# Designing an antibody Fv against OsmY

OsmY is a bacterial molecular chaperone, and the sequence used here may be only part of the protein. The site lies toward its N-terminal end and takes in β-strands, a helix and adjoining loops.

Target: DISVKTEKGTVILSGFVGSQAQAEHAVAVAGKVEGVKTVSDKLHVKDEANQSIKSYAGDTATTSELKAKLLADDIVPSRNVKVETTDGVVQLSGEVKTQAQSERAESIAKAIDGVKSVKNDLVVN

Starting Fv: VH: QVQLQQPGAELVKPGASVKMSCKASGYTYTLYWDTWVKQRPGQGLEWIGDIYSVRRTTNYNEKFKSKATLTVDTSSSTAYMQLRSLTSEDSAVYYCARRPIIISDSEPFKEYWGQGTSVTVSS VL: DIVLTQSPVSLAVSLGQRATISCRASESLDVLGLQELYWYQQKPGQAPKLLIYRASNLESGIPARFSGSGSRTDFTLTIHPVEADDVATYYCQQTSDYPFTFGGGTKLEIK

Here is the predicted structure of the unmutated complex.
Amino acid sequence: DISVKTEKGTVILSGFVGSQAQAEHAVAVAGKVEGVKTVSDKLHVKDEANQSIKSYAGDTATTSELKAKLLADDIVPSRNVKVETTDGVVQLSGEVKTQAQSERAESIAKAIDGVKSVKNDLVVN
Amino acid sequence: QVQLQQPGAELVKPGASVKMSCKASGYTYTLYWDTWVKQRPGQGLEWIGDIYSVRRTTNYNEKFKSKATLTVDTSSSTAYMQLRSLTSEDSAVYYCARRPIIISDSEPFKEYWGQGTSVTVSS
Amino acid sequence: DIVLTQSPVSLAVSLGQRATISCRASESLDVLGLQELYWYQQKPGQAPKLLIYRASNLESGIPARFSGSGSRTDFTLTIHPVEADDVATYYCQQTSDYPFTFGGGTKLEIK
């Protein structure tokens, strides 16, 4: 579950991997690609590698509810915020303009029923 | 205690070439770019180019592409720059710098600089 | 080439006060939400010293009285409080597109 974004020699690796060794390998491979100037490592290690059908359905509902609440919020620029949920762990990524917006998005995520924890990887521009 | 060591001064004649080194001592990064910068007396900084430690890929400022050649010897952790066809306009201090490719929240970012090589082209 | 315009060219600031240095880019320096703008301090006879990377991140070992802000084309280096050791020339550098370029520099003096 790795998301890769590239532009002008910059690579951002984000998402969840099954082990620290997998994270280190992905970063090293990206760093050796021709033309890469920078690898920004935003990977997180999952506690569990398995995902059941029930867990996936719950994660989808959590993601949908969080996106709806962010869209309704007047402070957080929801179009710039990416939401992914795995086993009740919410990852927020993307860009906001202020630290207050980042903290608000995290607070909204923590209030969602079924959220075990929030990994806030939002970048403040 | 990482240091980038550069020779302090080079006095050379017009039309000659000079090759200067930038040697890392102490622990440094596995994946990095070495960058070269020119500064004439009393003037600002000019980016010459950089070289990737692993693939030895180079990127040059077009202004310097016919003047400078960048190489690296990774076994000795030493970068080199050769300047050719020297003129008085090449009299300057030349700095090297080393920057990591991988940036992570768990490790401090650190860029290392040499103290520069002063090149004097005397006619 | 991306042109970086620094202002002012020089400034004099009393000890303990705030110094503000501007860097304006001719094109956006945003790459995937990362602002590819660096701030350097250079004292006479010394190599440049990195203060701030990617617009707002303080390099290891640099005092917290240095800070950076801005995005896209407009960036600011702030020094507060200014100390005698801060007498230097300050440069911005962009690394969003080749060739990498520096601003013309801003000389800081103590009043």

Structures and outcomes are computed, not measured: each effect comes from comparing predicted interfaces. Every round is judged against the current lead, initially the starting Fv. Numbering is sequential along each chain, and residues without a VH or VL label belong to OsmY.

## 1. VH position 105

Changing VH Asp105 to Glu in CDR-H3 weakens predicted binding. The aspartate forms a salt bridge with Lys42, whereas the variant cannot be placed reliably on OsmY. Since the charge is unchanged, side-chain length probably matters here.

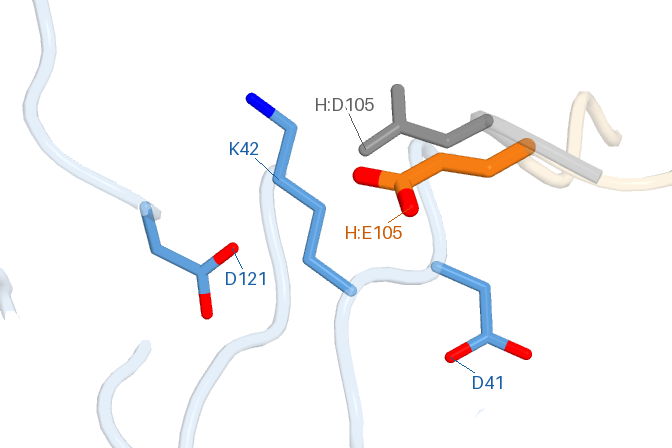
VH Asp105 to Glu with OsmY Asp41 and Lys42, showing the old side chain in gray, the new in orange and target residues in blue. In every panel, a dashed line is a polar contact in that particular model; the discussion ignores those that don't recur across predictions.

## 2. VH position 104

With VH Ser104 to Tyr, predicted binding is about the same. Both residues rest against Asp41, so this CDR-H3 position seems to have room for a ring but little use for it. The serine stays.

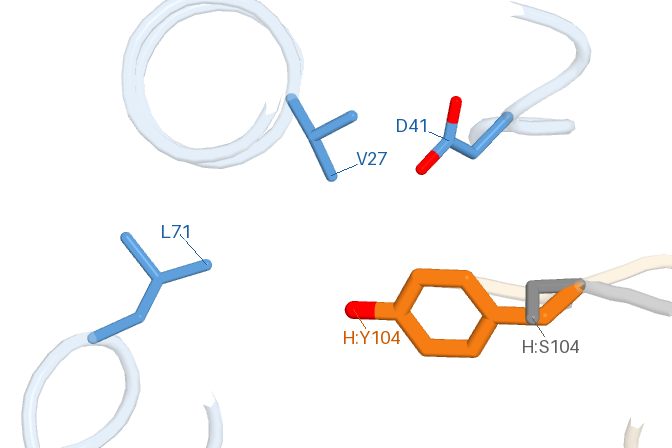
VH Ser104 to Tyr, with OsmY Val27 and Asp41.

## 3. CDR-H3, CDR-L1 and CDR-L3

Together, VH Asp105 to Ser, VL Leu32 to Arg and VL Tyr98 to Gln give weaker predicted binding. The original residues supply, respectively, the Lys42 salt bridge, packing from Lys5 to Ile12, and contact with Lys37. The variant's position is uncertain, and no single substitution can be blamed.

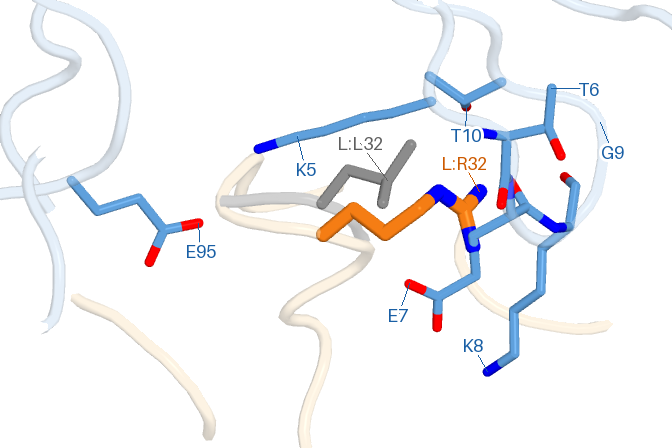
VL Leu32 to Arg overlaid on the earlier pose, with OsmY Lys5 through Thr10.

## 4. VH position 101

VH Ile101 to Lys leaves predicted binding essentially unchanged. The lysine keeps the main-chain hydrogen bond with Val39 and adds bonds to the backbone of Gly31 and Val36. Elsewhere, VH Arg55 gains a salt bridge with Glu34, while VH Ile103 loses contact with Thr38. The cost of confining a charged side chain may offset the gains, and the isoleucine is retained.

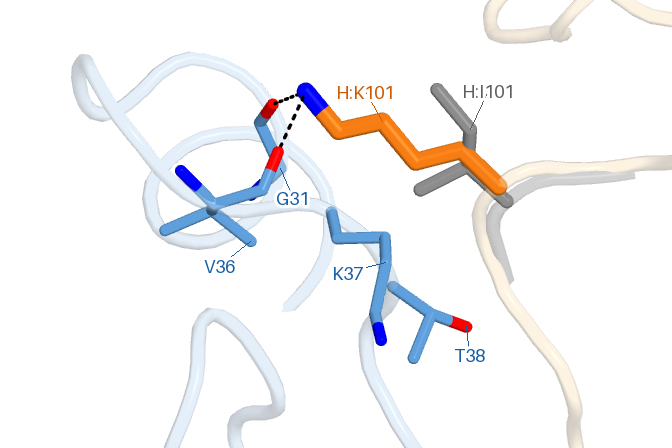
VH Ile101 to Lys, with OsmY Gly31, Val36, Lys37 and Thr38.

## 5. VH position 106

Predicted binding is stronger with VH Ser106 to Tyr. The serine has no consistent partner, but the tyrosine lies along Lys42, Leu43 and His44, hydrogen bonding to His44 and the Lys42 backbone. The Fv shifts, and VH Asp105 gains a main-chain bond with Asp41. The ring appears to extend CDR-H3's grip onto the loop beyond the strand. This variant becomes the current lead.

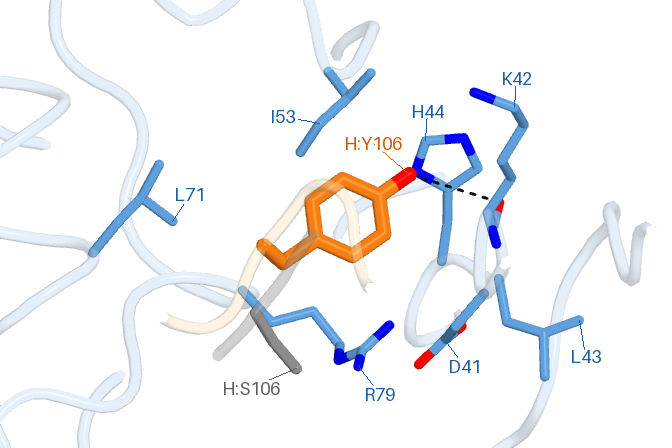
VH Ser106 to Tyr, with OsmY Asp41, Lys42, Leu43 and His44.

## 6. VH position 101

VH Ile101 to Trp makes predicted binding much weaker. The isoleucine sits against Thr38 and pairs its backbone with Val39; with tryptophan, no dependable binding mode emerges. A broad, rigid indole may not fit where a flexible lysine can.

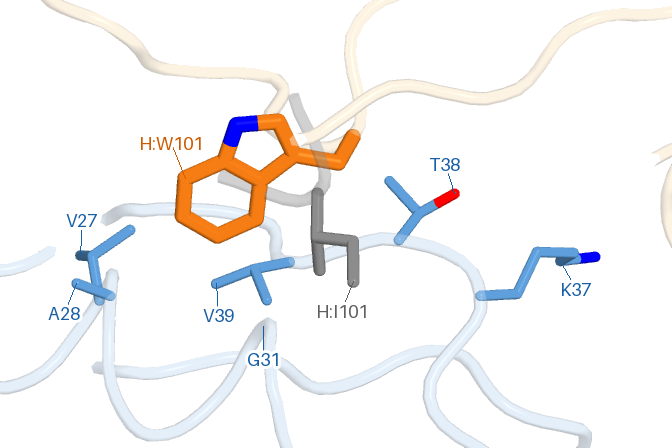
VH Ile101 to Trp, with OsmY Gly31, Thr38 and Val39.

## 7. VL position 60

VL Ser60 to Thr has little effect on predicted binding. Neither residue at this CDR-L2 position makes lasting contact with OsmY, which probably explains why. The current lead stands.

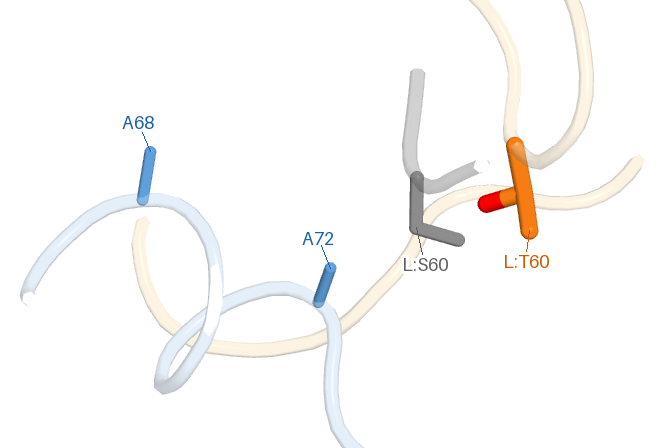
VL Ser60 to Thr, with OsmY Ala68 and Ala72.

## 8. VH positions 105 and 106

Pairing VH Asp105 to Glu with VH Tyr106 to Trp weakens predicted binding. Both positions lose their hold on the stretch from Asp41 to His44. New bonds to Lys37 from VH Asp50 and VL Tyr98 do not compensate. The glutamate is unfavorable alone in round 1, so the tryptophan's share is unclear.

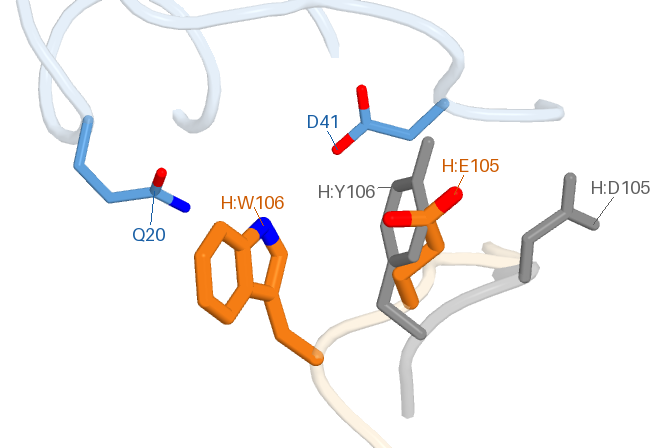
VH Asp105 to Glu and VH Tyr106 to Trp, with OsmY Gln20 and Asp41.

## 9. VH positions 103, 105 and 106

Combining VH Ile103 to His, VH Asp105 to Tyr and VH Tyr106 to Glu leaves predicted binding far weaker. The original residues provide backbone pairing with Val39 and Asp41, the Lys42 salt bridge and ring packing. The variant has no trustworthy placement, plausibly because so much of this contact changes at once.

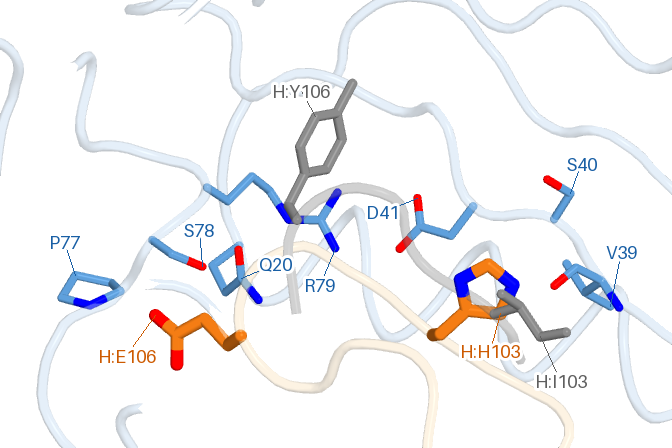
VH Ile103 to His and VH Tyr106 to Glu overlaid on the earlier pose, with OsmY Val39, Ser40 and Asp41.

## 10. VH position 104

Predicted binding is much weaker with VH Ser104 to Asp. The serine touches Asp41, and the variant cannot be docked with any certainty. Because the larger, neutral tyrosine is tolerated, repulsion between carboxylates is a likelier cause than size.

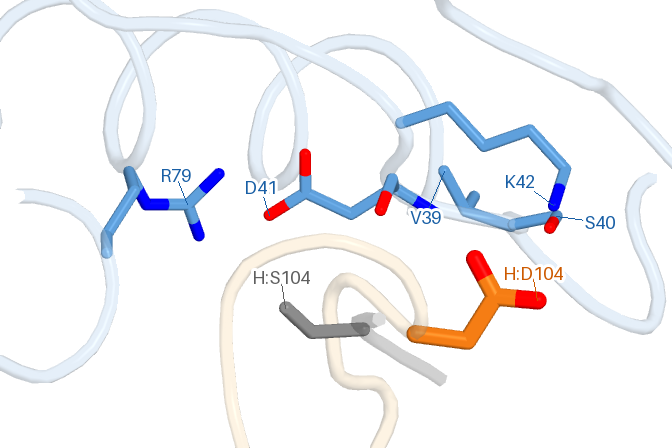
VH Ser104 to Asp overlaid on the earlier pose, with OsmY Ser40, Asp41 and Lys42.

## 11. CDR-H3 and CDR-L2

VH Tyr106 to Phe, VH Glu107 to Tyr and VL Arg54 to Gln together strengthen predicted binding. The phenylalanine gives up the tyrosine's hydrogen bonds but covers Asp41 through His44, suggesting that the hydroxyl is dispensable. VH Tyr107 grazes Asp41, where the glutamate had no regular contact, and VL position 54 loses its hydrogen bond to Ser40.

Removing a negative charge near Asp41 may help, though no substitution is tested alone. All three enter the current lead.

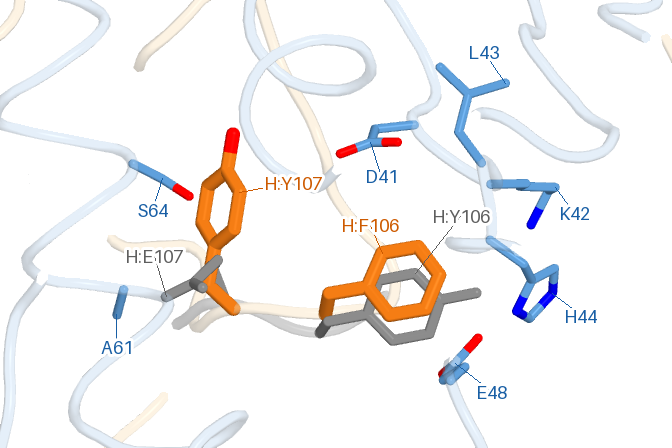
VH Tyr106 to Phe and VH Glu107 to Tyr, with OsmY Asp41 through His44.

## 12. VH positions 31 and 101

With VH Leu31 to Ile and VH Ile101 to Val, predicted binding is far weaker. VH position 31, in CDR-H1, still touches Ala28 and Lys32. The shorter valine keeps its Val39 backbone bond but no longer reaches Gly31, Val36 or Lys37. The Fv moves, VH Asp105 loses its bonds to Asp41 and Lys42, and VH Phe106 leaves Lys42. Underfilling position 101 may unseat CDR-H3, although either substitution could contribute.

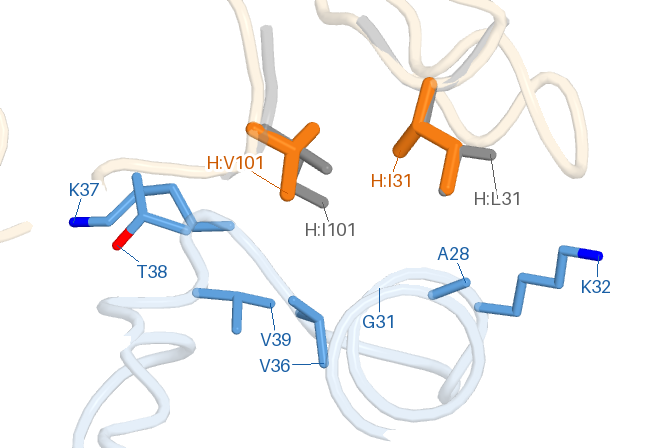
VH Leu31 to Ile and VH Ile101 to Val, with OsmY Ala28, Lys32, Thr38 and Val39.

## 13. CDR-H2 and CDR-L1

VH Tyr52 to His plus VL Val31 to Ile yields stronger predicted binding. The histidine preserves the hydrogen bond to the Gly31 backbone, and the isoleucine meets Glu7, Lys8 and Thr10 as the valine did. The pose adjusts, rearranging contacts around Gly31 and Lys32, but nothing clearly accounts for the gain. The pair is carried forward.

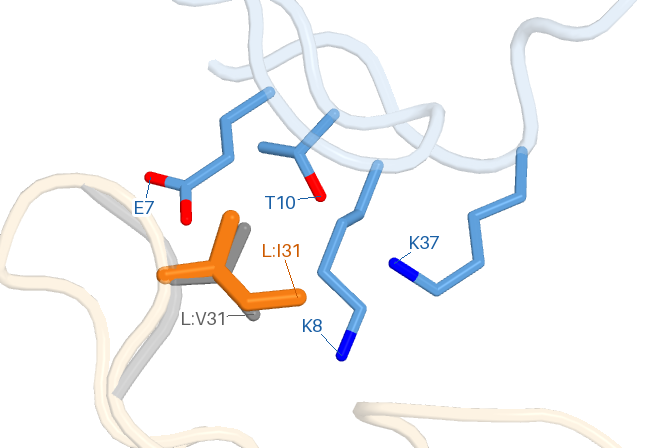
VL Val31 to Ile, with OsmY Glu7, Lys8 and Thr10.

## 14. VL position 36

Predicted binding holds about level with VL Glu36 to Asp in CDR-L1. The glutamate only brushes Thr10, while the aspartate forms a salt bridge with Lys37. VL Tyr98 loses its contact with that lysine, so the changes may cancel. The glutamate stays.

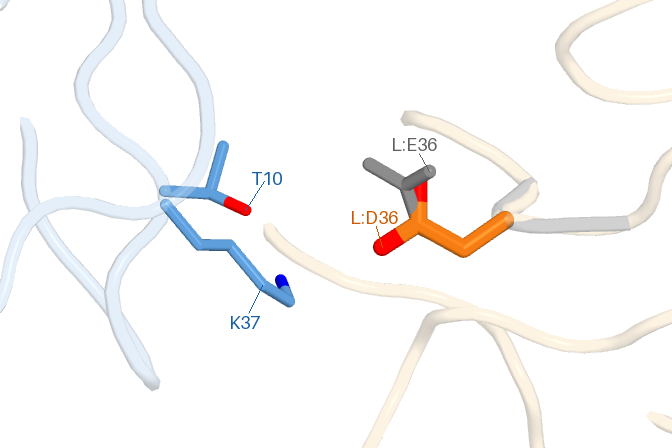
VL Glu36 to Asp, with OsmY Thr10 and Lys37.

## 15. CDR-H3 and CDR-L3

VH Asp105 to Leu with VL Ser96 to Thr weakens predicted binding. The leucine keeps neither the Lys42 salt bridge nor the Asp41 backbone bond, while VL position 96 remains marginal to Lys8 and Lys37. As the Fv shifts, VH Phe106 loses Lys42 and VL Tyr98 loses Lys37. The missing aspartate is the likelier cause.

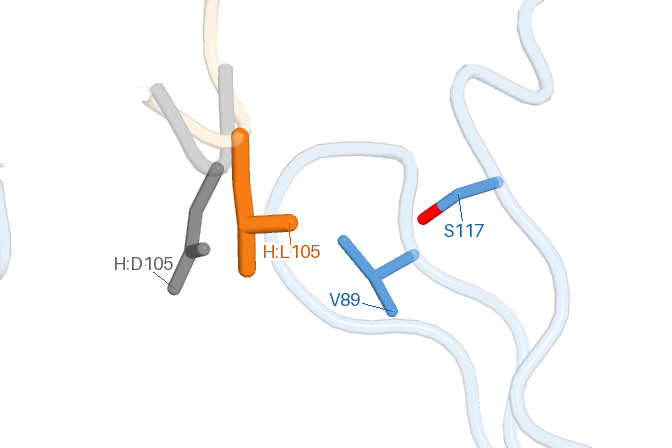
VH Asp105 to Leu, with OsmY Val89 and Ser117.

## 16. VL positions 33 and 97

VL Gly33 to Ser and VL Asp97 to Gln make no appreciable difference to predicted binding. VL position 33 stays out of contact, and the glutamine touches Lys8 more lightly than the aspartate. That contact seems to contribute little, and neither substitution is kept.

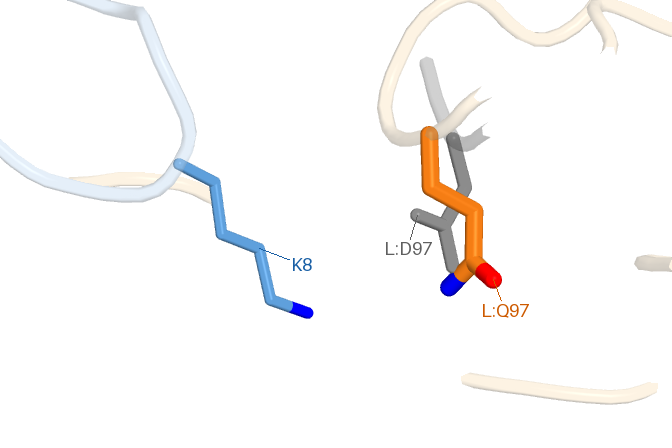
VL Asp97 to Gln, with OsmY Lys8.

## 17. CDR-H3 and CDR-L1

VH Ile102 to Met, VH Asp105 to Ser and VL Leu34 to Ile give much weaker predicted binding. The methionine and isoleucine retain contact with Val27 and Ile12, respectively. The serine, however, detaches from Asp41 and Lys42, and VH Phe106 lifts off Lys42 through His44. The aspartate may hold that ring in place, though this combination cannot prove it.

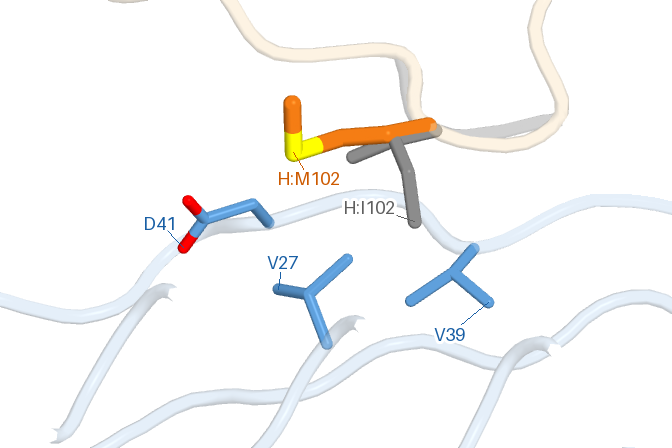
VH Ile102 to Met, with OsmY Val27, Val39 and Asp41.

## The final design

The best design comes from round 13, and its predicted binding is much stronger than the starting Fv's. It carries VH Tyr52 to His, VH Ser106 to Phe, VH Glu107 to Tyr, VL Val31 to Ile and VL Arg54 to Gln.

Final Fv: VH: QVQLQQPGAELVKPGASVKMSCKASGYTYTLYWDTWVKQRPGQGLEWIGDIHSVRRTTNYNEKFKSKATLTVDTSSSTAYMQLRSLTSEDSAVYYCARRPIIISDFYPFKEYWGQGTSVTVSS VL: DIVLTQSPVSLAVSLGQRATISCRASESLDILGLQELYWYQQKPGQAPKLLIYQASNLESGIPARFSGSGSRTDFTLTIHPVEADDVATYYCQQTSDYPFTFGGGTKLEIK

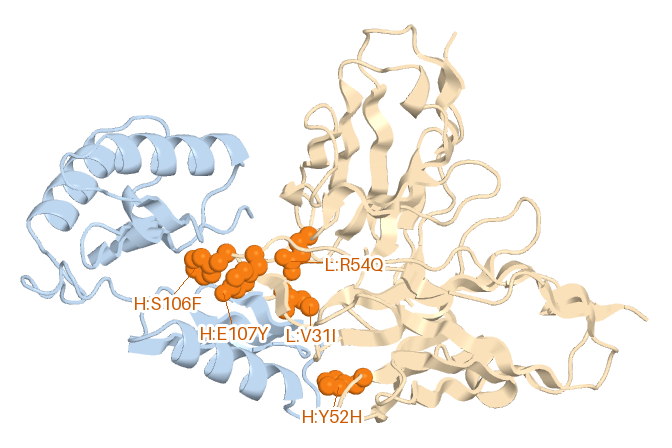
The final complex, with OsmY in pale blue, the Fv in pale orange and side chains differing from the start as orange spheres.

## What OsmY wants from a binder

The predictions favor a CDR-H3 that pairs its backbone with Val39 and Asp41 through VH positions 101, 103 and 105. They favor isoleucine at VH 101 (lysine is tolerated), a neutral residue at VH 104, aspartate at VH 105 for Lys42, and phenylalanine or tyrosine at VH 106 to cover Lys42 through His44.

Supporting contacts are less well tested. VH Ile102 meets Val27, VH His52 bonds to Gly31, and VH Arg55 pairs with Glu34. Aliphatic side chains at VL 31, 32 and 34 cover the region from Lys5 to Ile12, while aromatic VH Trp33, VL Tyr98 and VL Phe100 flank Lys37.

The predictions argue against tryptophan at VH 101, possibly valine there too, and a negative charge at VH 104. They also argue for keeping VH Asp105, since every variant replacing it, even with glutamate, has weaker predicted binding.